# Engineering a nanobody against an ABM domain-containing protein

The target was an ABM domain-containing protein from Bacillales.

Target sequence: MIIIHAYLVVDPKHREEFLTLSKSIVEGSQAEEGNITYRLFEESDQPNSFVIVERWKDQAAVDFHNQTAHFLNFVGQVPALVLEPVNAEVYEVVDN

Starting nanobody, numbered sequentially along the chain: EVQLVESGGGLVQAGGSLRLSCVASGIPSLSFFMAWYRQPPGNERDWVATIIGDHPFYADSVKGRFTVSRDNAKNTLYLQMNSLEPEDTATYYCWDGRYNIWGQGTLVTVSS

In silico complex, binder last:
């Protein structure tokens, strides 16, 4: 299982555009066969600080996700909406 | 250790061209997520271009003038800058999205 935490610091003037864009990637990602969970959260006391929490079956599922239209559309547009580069932390979880 | 080293900056007249290079070391190949940013004098760092695998993306201010590309055999990311304007004057930084690391920057000065 692969876990991804993608941290985003959204420019306040682009908040609504970001939220609209994120709906596409959330819905598209949740529809992928290899997706376990895909959820967008906002930090309660830090407006416009978001994290996407992702769980994928394996690396092949992540590789497929990275080729999807909803992924490429998001990663192509989001850099213009954020104050710093998206910080993605990736964890491999083995069965025990 | 992973390191990024930018080069190719310099002084150029408006309308001119420059090609920036970013050489990655400490890894067998360029990361899937690579980008160029720039910091104009006295301003914050701005996004310029991203390359995801072979898919390039550009800020509106540089579309049609700048081209990002990769050469995986040389572990090098390129930024071809054409039709340069004084507003393009900045320190240009390479960013690796896997390791979240930056290069040292290369200064581009565009004179009118």
């Amino acid at each position: 299982m692969i876990i991804i935490h993608a941290y985003l610091v959204v420019d306040p003037k682009h908040r609504e555009e970001f939220l609209t864009l994120s709906k596409s990637i959330v819905e598209g990602s949740q529809a992928e066969e290899g997706n376990i969970t895909y959820r967008l959260f906002e930090e309660s006391d830090q407006p416009n600080s978001f994290v996407i929490v992702e769980r994928w079956k394996d690396q092949a599922a992540v590789d497929f996700h990275n080729q999807t239209a909803h992924f490429l559309n998001f990663v192509g547009q989001v850099p213009a909406l954020v104050l710093e580069p998206v910080n993605a932390e990736v964890y491999e979880v083995v069965d025990n | 250790e992973v390191q990024l080293v930018e080069s190719g900056g310099g002084l150029v007249q408006a309308g001119g061209s420059l090609r920036l290079s970013c050489v990655a070391s400490g890894i067998p190949s360029l990361s899937f997520f690579m980008a160029w940013y720039r910091q104009p004098p006295g301003n914050e760092r701005d996004w310029v271009a991203t390359i995801i695998g072979d898919h390039p993306f550009y800020a509106d201010s540089v579309k049609g003038r700048f081209t990002v590309s990769r050469d995986n055999a040389k572990n090098t990311l390129y930024l071809q800058m054409n039709s340069l304007e004084p507003e393009d004057t900045a320190t240009y930084y390479c960013w690796d999205g896997r390791y979240n690391i930056w290069g040292q920057g290369t200064l581009v000065t565009v004179s009118s």

Every structure described here, and every gain or loss in binding, was computed rather than measured.

## 1. F33Y and F57L

The binder edits F33Y, in CDR1, and F57L, in CDR2, were predicted to impair binding severely. Originally, binder F33 lay against target F71, and binder F57 covered target L72 and G76. Glycine leaves a flat patch on a helix, which may suit a ring better than a branched leucine. The mutant could not be placed reliably on the target, and the starting design remained the incumbent.

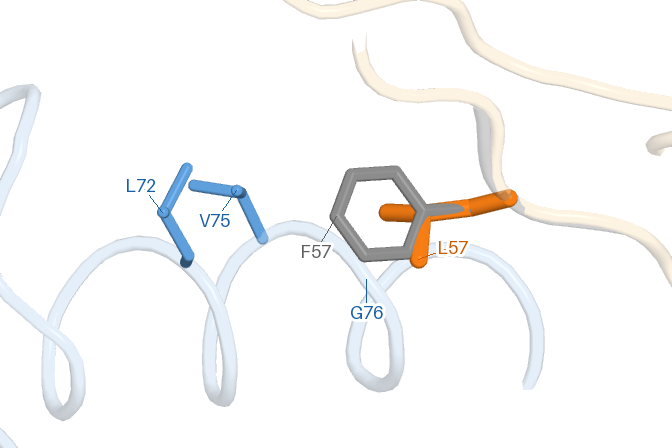
F57L overlaid on the starting pose near target L72, V75 and G76, with the old side chain gray, the new one orange and target residues blue. Here and below, any dashes link polar atoms that lie close in one sampled model; the text counts only contacts that most of the models share.

## 2. F33S, I52F and Y99F

The calculation favored the combination of F33S, I52F and Y99F. In CDR2, I52 had touched target V75, whereas F52 reached target N66 and F71. Binder S33 gave up the contact with target F71, suggesting that one ring had taken over from another. Position 99, in CDR3, had no stable contact before or after.

Elsewhere, binder N100 gained target N87, while binder F32 and W47 lost their packing against target N66 and A80, respectively. No edit could be credited alone, and all three passed into the new incumbent.

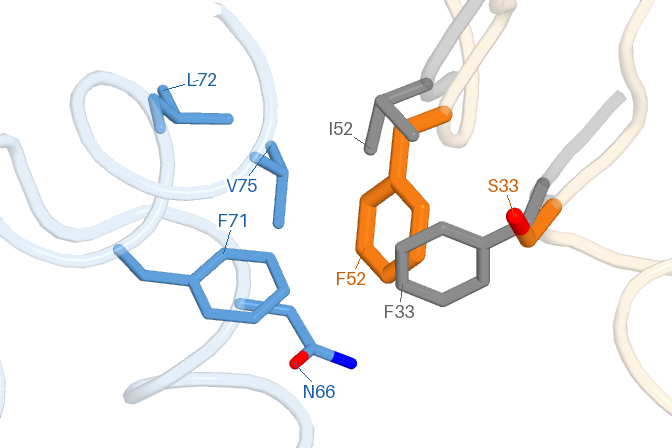
I52F and F33S with target N66, F71, L72 and V75.

## 3. F52Y and H55Y

Two CDR2 edits, F52Y and H55Y, were strongly disfavored by the calculation. Binder Y55 met target L72, as histidine had. Binder Y52 kept target F71 but lost N66, which binder F32 picked up. The added hydroxyl at 52 may have fitted poorly, although the larger ring at 55 could also have been responsible.

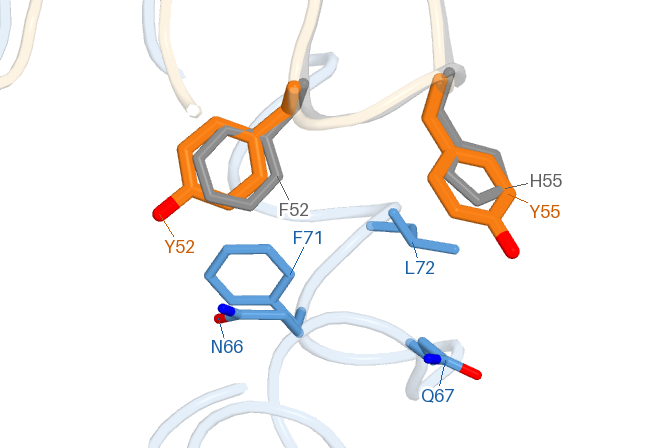
F52Y and H55Y with target N66, Q67, F71 and L72.

## 4. F57G and G97Y

Pairing F57G with G97Y, in CDR3, was predicted to be very harmful. In the incumbent, F57 spanned target L72, V75 and G76, while binder G97 grazed target A88. The mutant had no dependable binding orientation, perhaps because it stripped a hydrophobic ring from one site and added bulk at another.

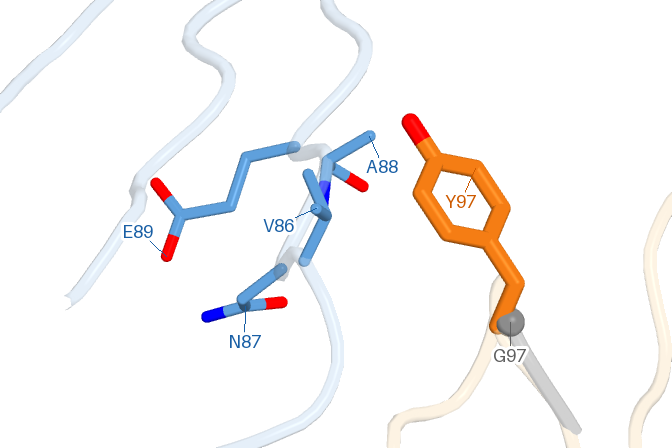
G97Y overlaid on the incumbent's pose near target V86, N87, A88 and E89.

## 5. H55R and F57T

The mutant carrying H55R and F57T was heavily disfavored by the calculation. Binder H55 and F57 had shared target L72, and without them no convincing complex emerged. A charged arginine and a small, polar threonine were plausibly poor partners for this nonpolar surface.

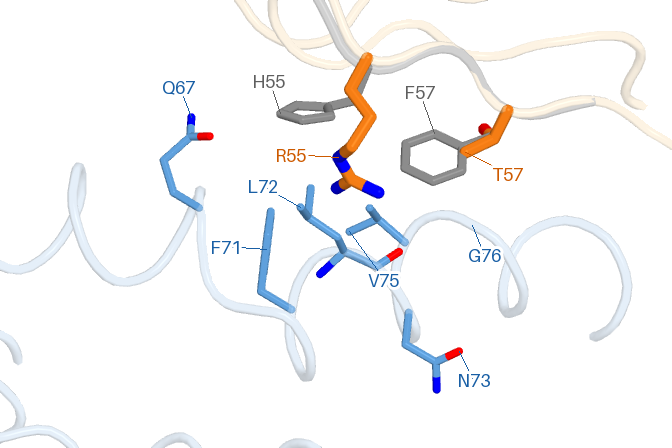
H55R and F57T overlaid on the incumbent's pose near target F71, L72, V75 and G76.

## 6. F57W and R98L

Together, F57W and the CDR3 edit R98L were predicted to impair binding greatly. Binder R98 had held no lasting contact, and the mutant's placement was too uncertain to interpret. Tryptophan preserved aromatic character but may have been too large for the site at target L72, V75 and G76.

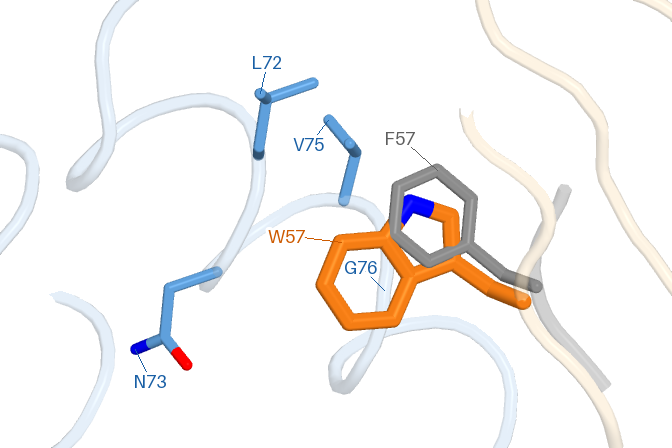
F57W with target L72, N73, V75 and G76.

## 7. F57L and G97I

The calculation strongly disfavored F57L combined with G97I. No trustworthy arrangement of the two proteins was found. Besides losing the ring over target G76, the binder exchanged a flexible glycine near target A88 for a β-branched residue, which might have strained CDR3.

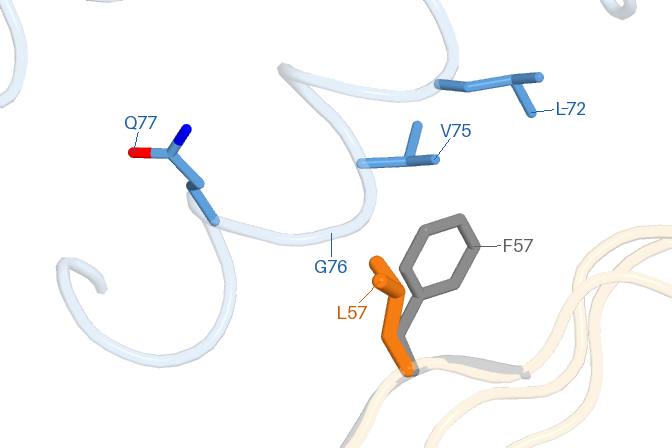
F57L overlaid on the incumbent's pose near target L72, V75, G76 and Q77.

## 8. F32Y, F57L and R98S

The triple mutant F32Y, F57L and R98S was predicted to impair binding sharply. Its position on the target was unresolved. Binder F32, in CDR1, had only brushed target N66, and binder R98 had no regular partner, so the loss of F57 seemed the likeliest cause.

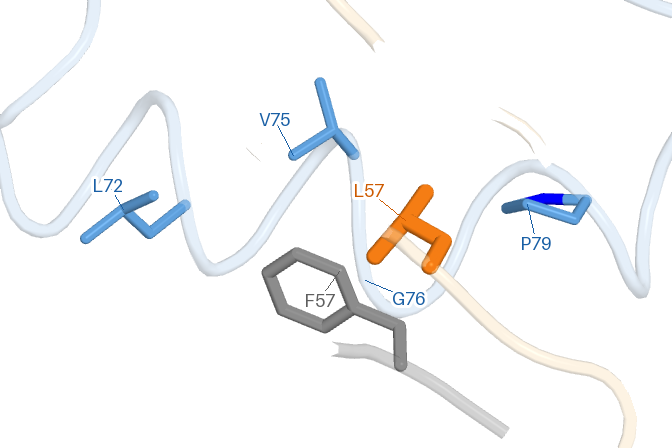
F57L with target L72, V75, G76 and P79.

## 9. S33L and N100K

S33L and N100K were jointly predicted to improve binding. In CDR3, K100 retained the contact with target N87 and added a hydrogen bond to the backbone of target A88. Lysine suits such a role because its long chain can lie along one residue while its amine reaches a nearby carbonyl. Binder L33, like serine, made no persistent contact, while binder W47 recovered target A80. The hydrogen bond offered a plausible explanation, though the edits were not separated. Both joined the incumbent.

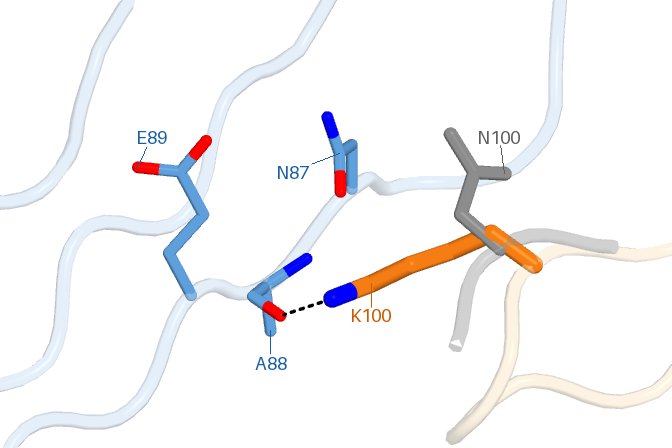
N100K with target N87, A88 and E89.

## 10. F57H and K100E

Introducing F57H with K100E was predicted to be highly harmful. The model gave no reliable complex, leaving only chemical inference. Histidine offered a more polar ring to target L72 and V75, and a charged glutamate could not donate lysine's hydrogen bond to target A88.

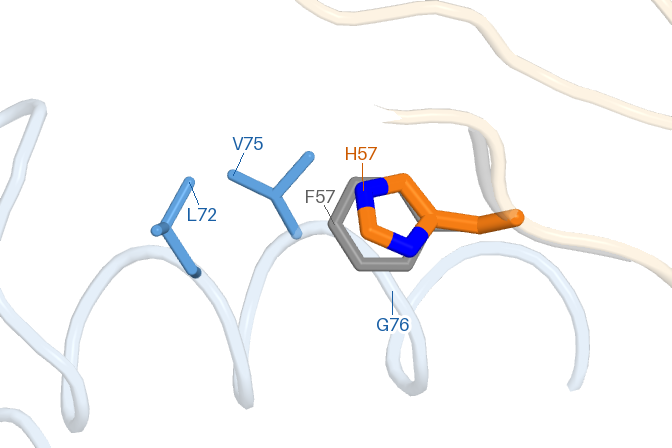
F57H overlaid on the incumbent's pose near target L72, V75 and G76.

## 11. F52V and H55I

F52V with H55I was strongly disfavored by the calculation. Binder V52 touched target L72 and V75 in place of N66 and F71. Binder I55 kept target L72, and binder K100 added packing against target A88. The new contacts apparently did not make up for those of the phenyl ring, although the edit at 55 may have contributed.

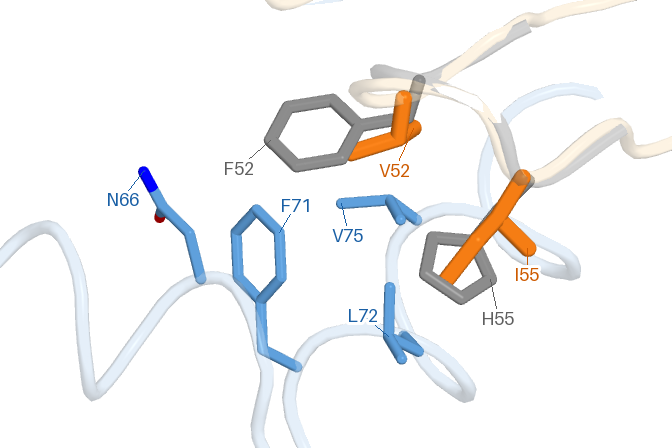
F52V and H55I with target N66, F71, L72 and V75.

## 12. F57L and K100H

Combining F57L and K100H was predicted to impair binding severely. The mutant found no well-defined place on the target. It lacked the ring over target G76, and histidine may have been too short to reach the backbone of target A88.

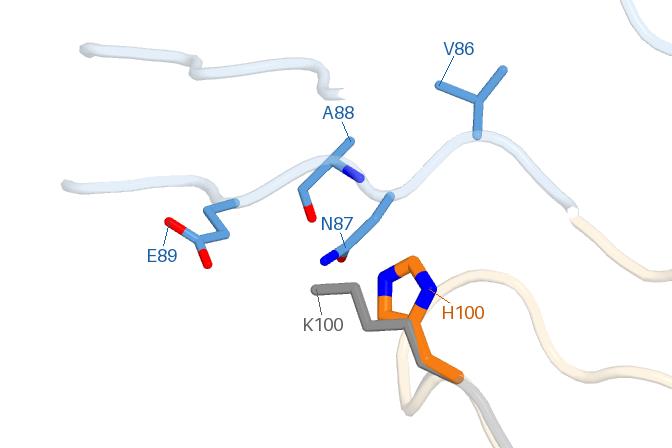
K100H overlaid on the incumbent's pose near target V86, N87, A88 and E89.

## 13. F52W and F57D

The calculation disfavored F52W plus F57D by a wide margin. New contacts could not be assigned with confidence. Burying aspartate against target L72 and V75 would probably have been costly, and tryptophan may have crowded target N66 and F71.

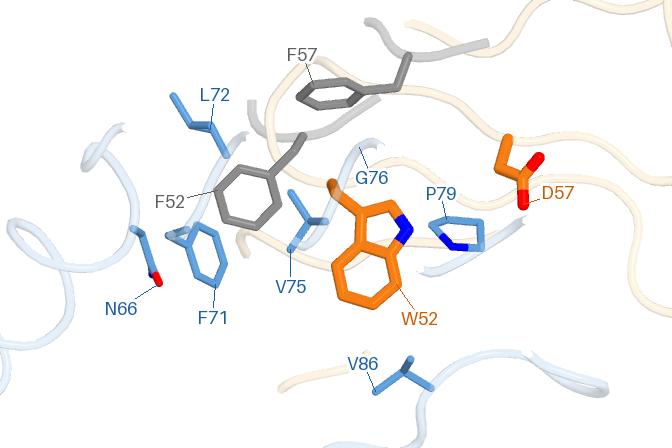
F52W and F57D with target residues including N66, F71, L72, V75 and G76.

## 14. F32L and G97S

F32L together with G97S was predicted to be helpful. Neither binder F32 nor G97 had a stable target contact in the incumbent by this stage. Afterward, L32 only skimmed target N66, and binder S97 remained unengaged, so the contacts did not explain the gain. This mutant became the incumbent.

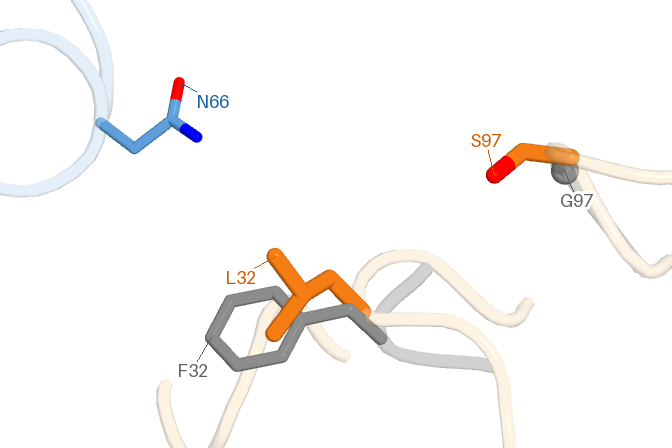
F32L and G97S with target N66.

## 15. L32E and F57L

The pair L32E and F57L was predicted to be very harmful. The binding orientation again became uncertain. Glutamate put a charge where leucine had lightly met target N66, but the resemblance to the other F57L mutants pointed toward binder position 57.

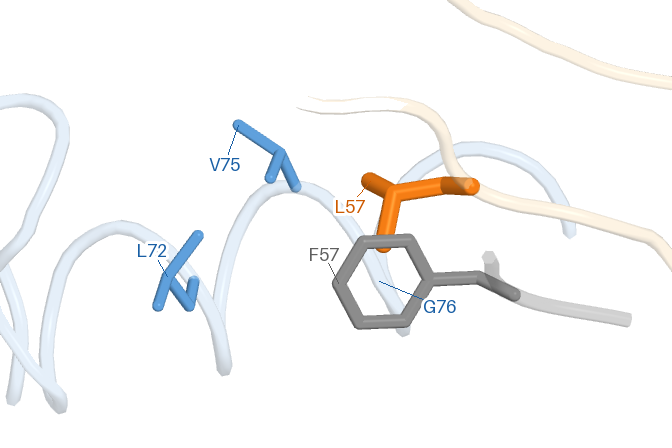
F57L with target L72, V75 and G76.

## 16. L32I, L33G and F52L

As a set, L32I, L33G and F52L were heavily disfavored by the calculation. Binder positions 32 and 33 lost their faint contacts with target N66 and V75, respectively. Binder L52 kept target F71 but exchanged N66 for V75. Leucine may have lacked the ring's reach, and glycine may also have loosened CDR1.

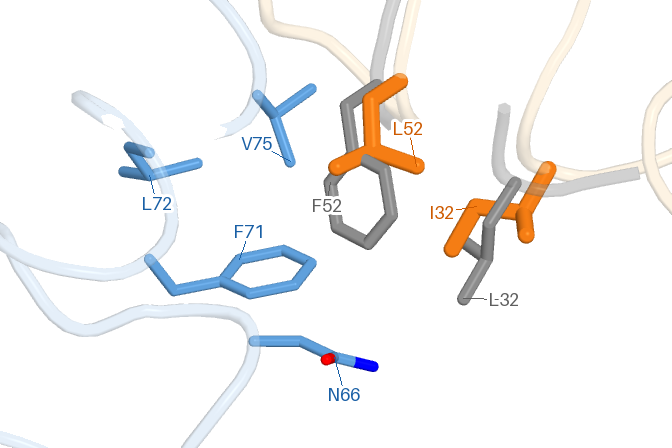
F52L and L32I with target N66, F71, L72 and V75.

## 17. L32Y, L33V and W95M

L32Y, L33V and the CDR3 edit W95M were predicted to impair binding greatly. Although binder F52 and F57 remained, no credible complex resulted. Both leucines had made only marginal contacts, whereas binder W95 had rested against target P85. Aromatic faces pair well with proline, so losing the indole was a reasonable, though unisolated, explanation.

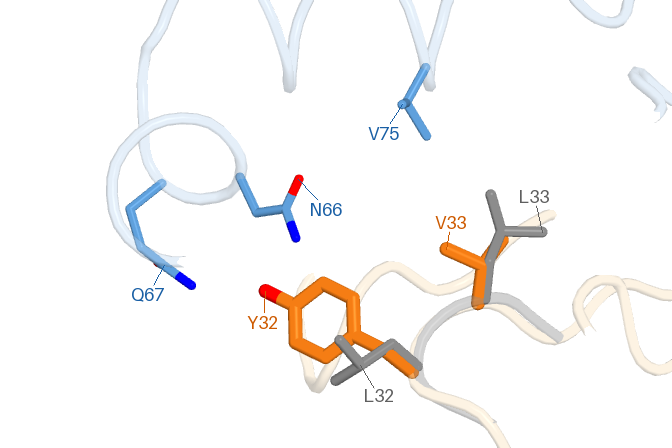
L32Y and L33V overlaid on the incumbent's pose near target N66, Q67 and V75.

## The resulting design

Mutant 14 was the best overall, differing from the start by F32L, F33L, I52F, G97S, Y99F and N100K. Together these edits were predicted to improve binding greatly, and the interface was modelled with confidence.

Final sequence: EVQLVESGGGLVQAGGSLRLSCVASGIPSLSLLMAWYRQPPGNERDWVATIFGDHPFYADSVKGRFTVSRDNAKNTLYLQMNSLEPEDTATYYCWDSRFKIWGQGTLVTVSS

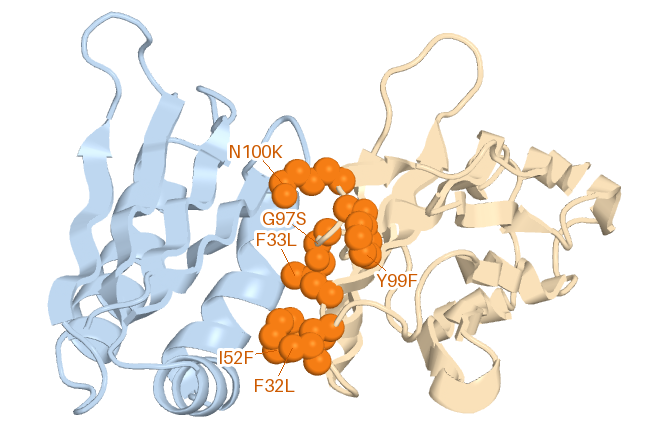
The final complex, with the target pale blue, the binder pale orange and side chains that differ from the start as orange spheres.

## What this target wanted from a binder

The predictions favored a largely aromatic interface. In CDR2, binder F57 covered target L72, V75 and G76, binder F52 bridged target N66 and F71, and binder H55 adjoined target L72. Binder W95 and the framework residues Y37 and W102 gathered around target P85, while binder W47 met target P79 and A80. At binder position 100, the favored design had a long hydrogen-bond donor, lysine, which lay along target N87 and reached the A88 backbone.

The calculations argued most consistently against replacing binder F57, since every mutant with leucine, glycine, threonine, tryptophan, histidine or aspartate there lost a reliable placement. They also disfavored mutants that replaced binder F52, H55, W95 or K100. Because edits always came in combination, these preferences remained inferences, best supported for plain phenyl rings at positions 57 and 52.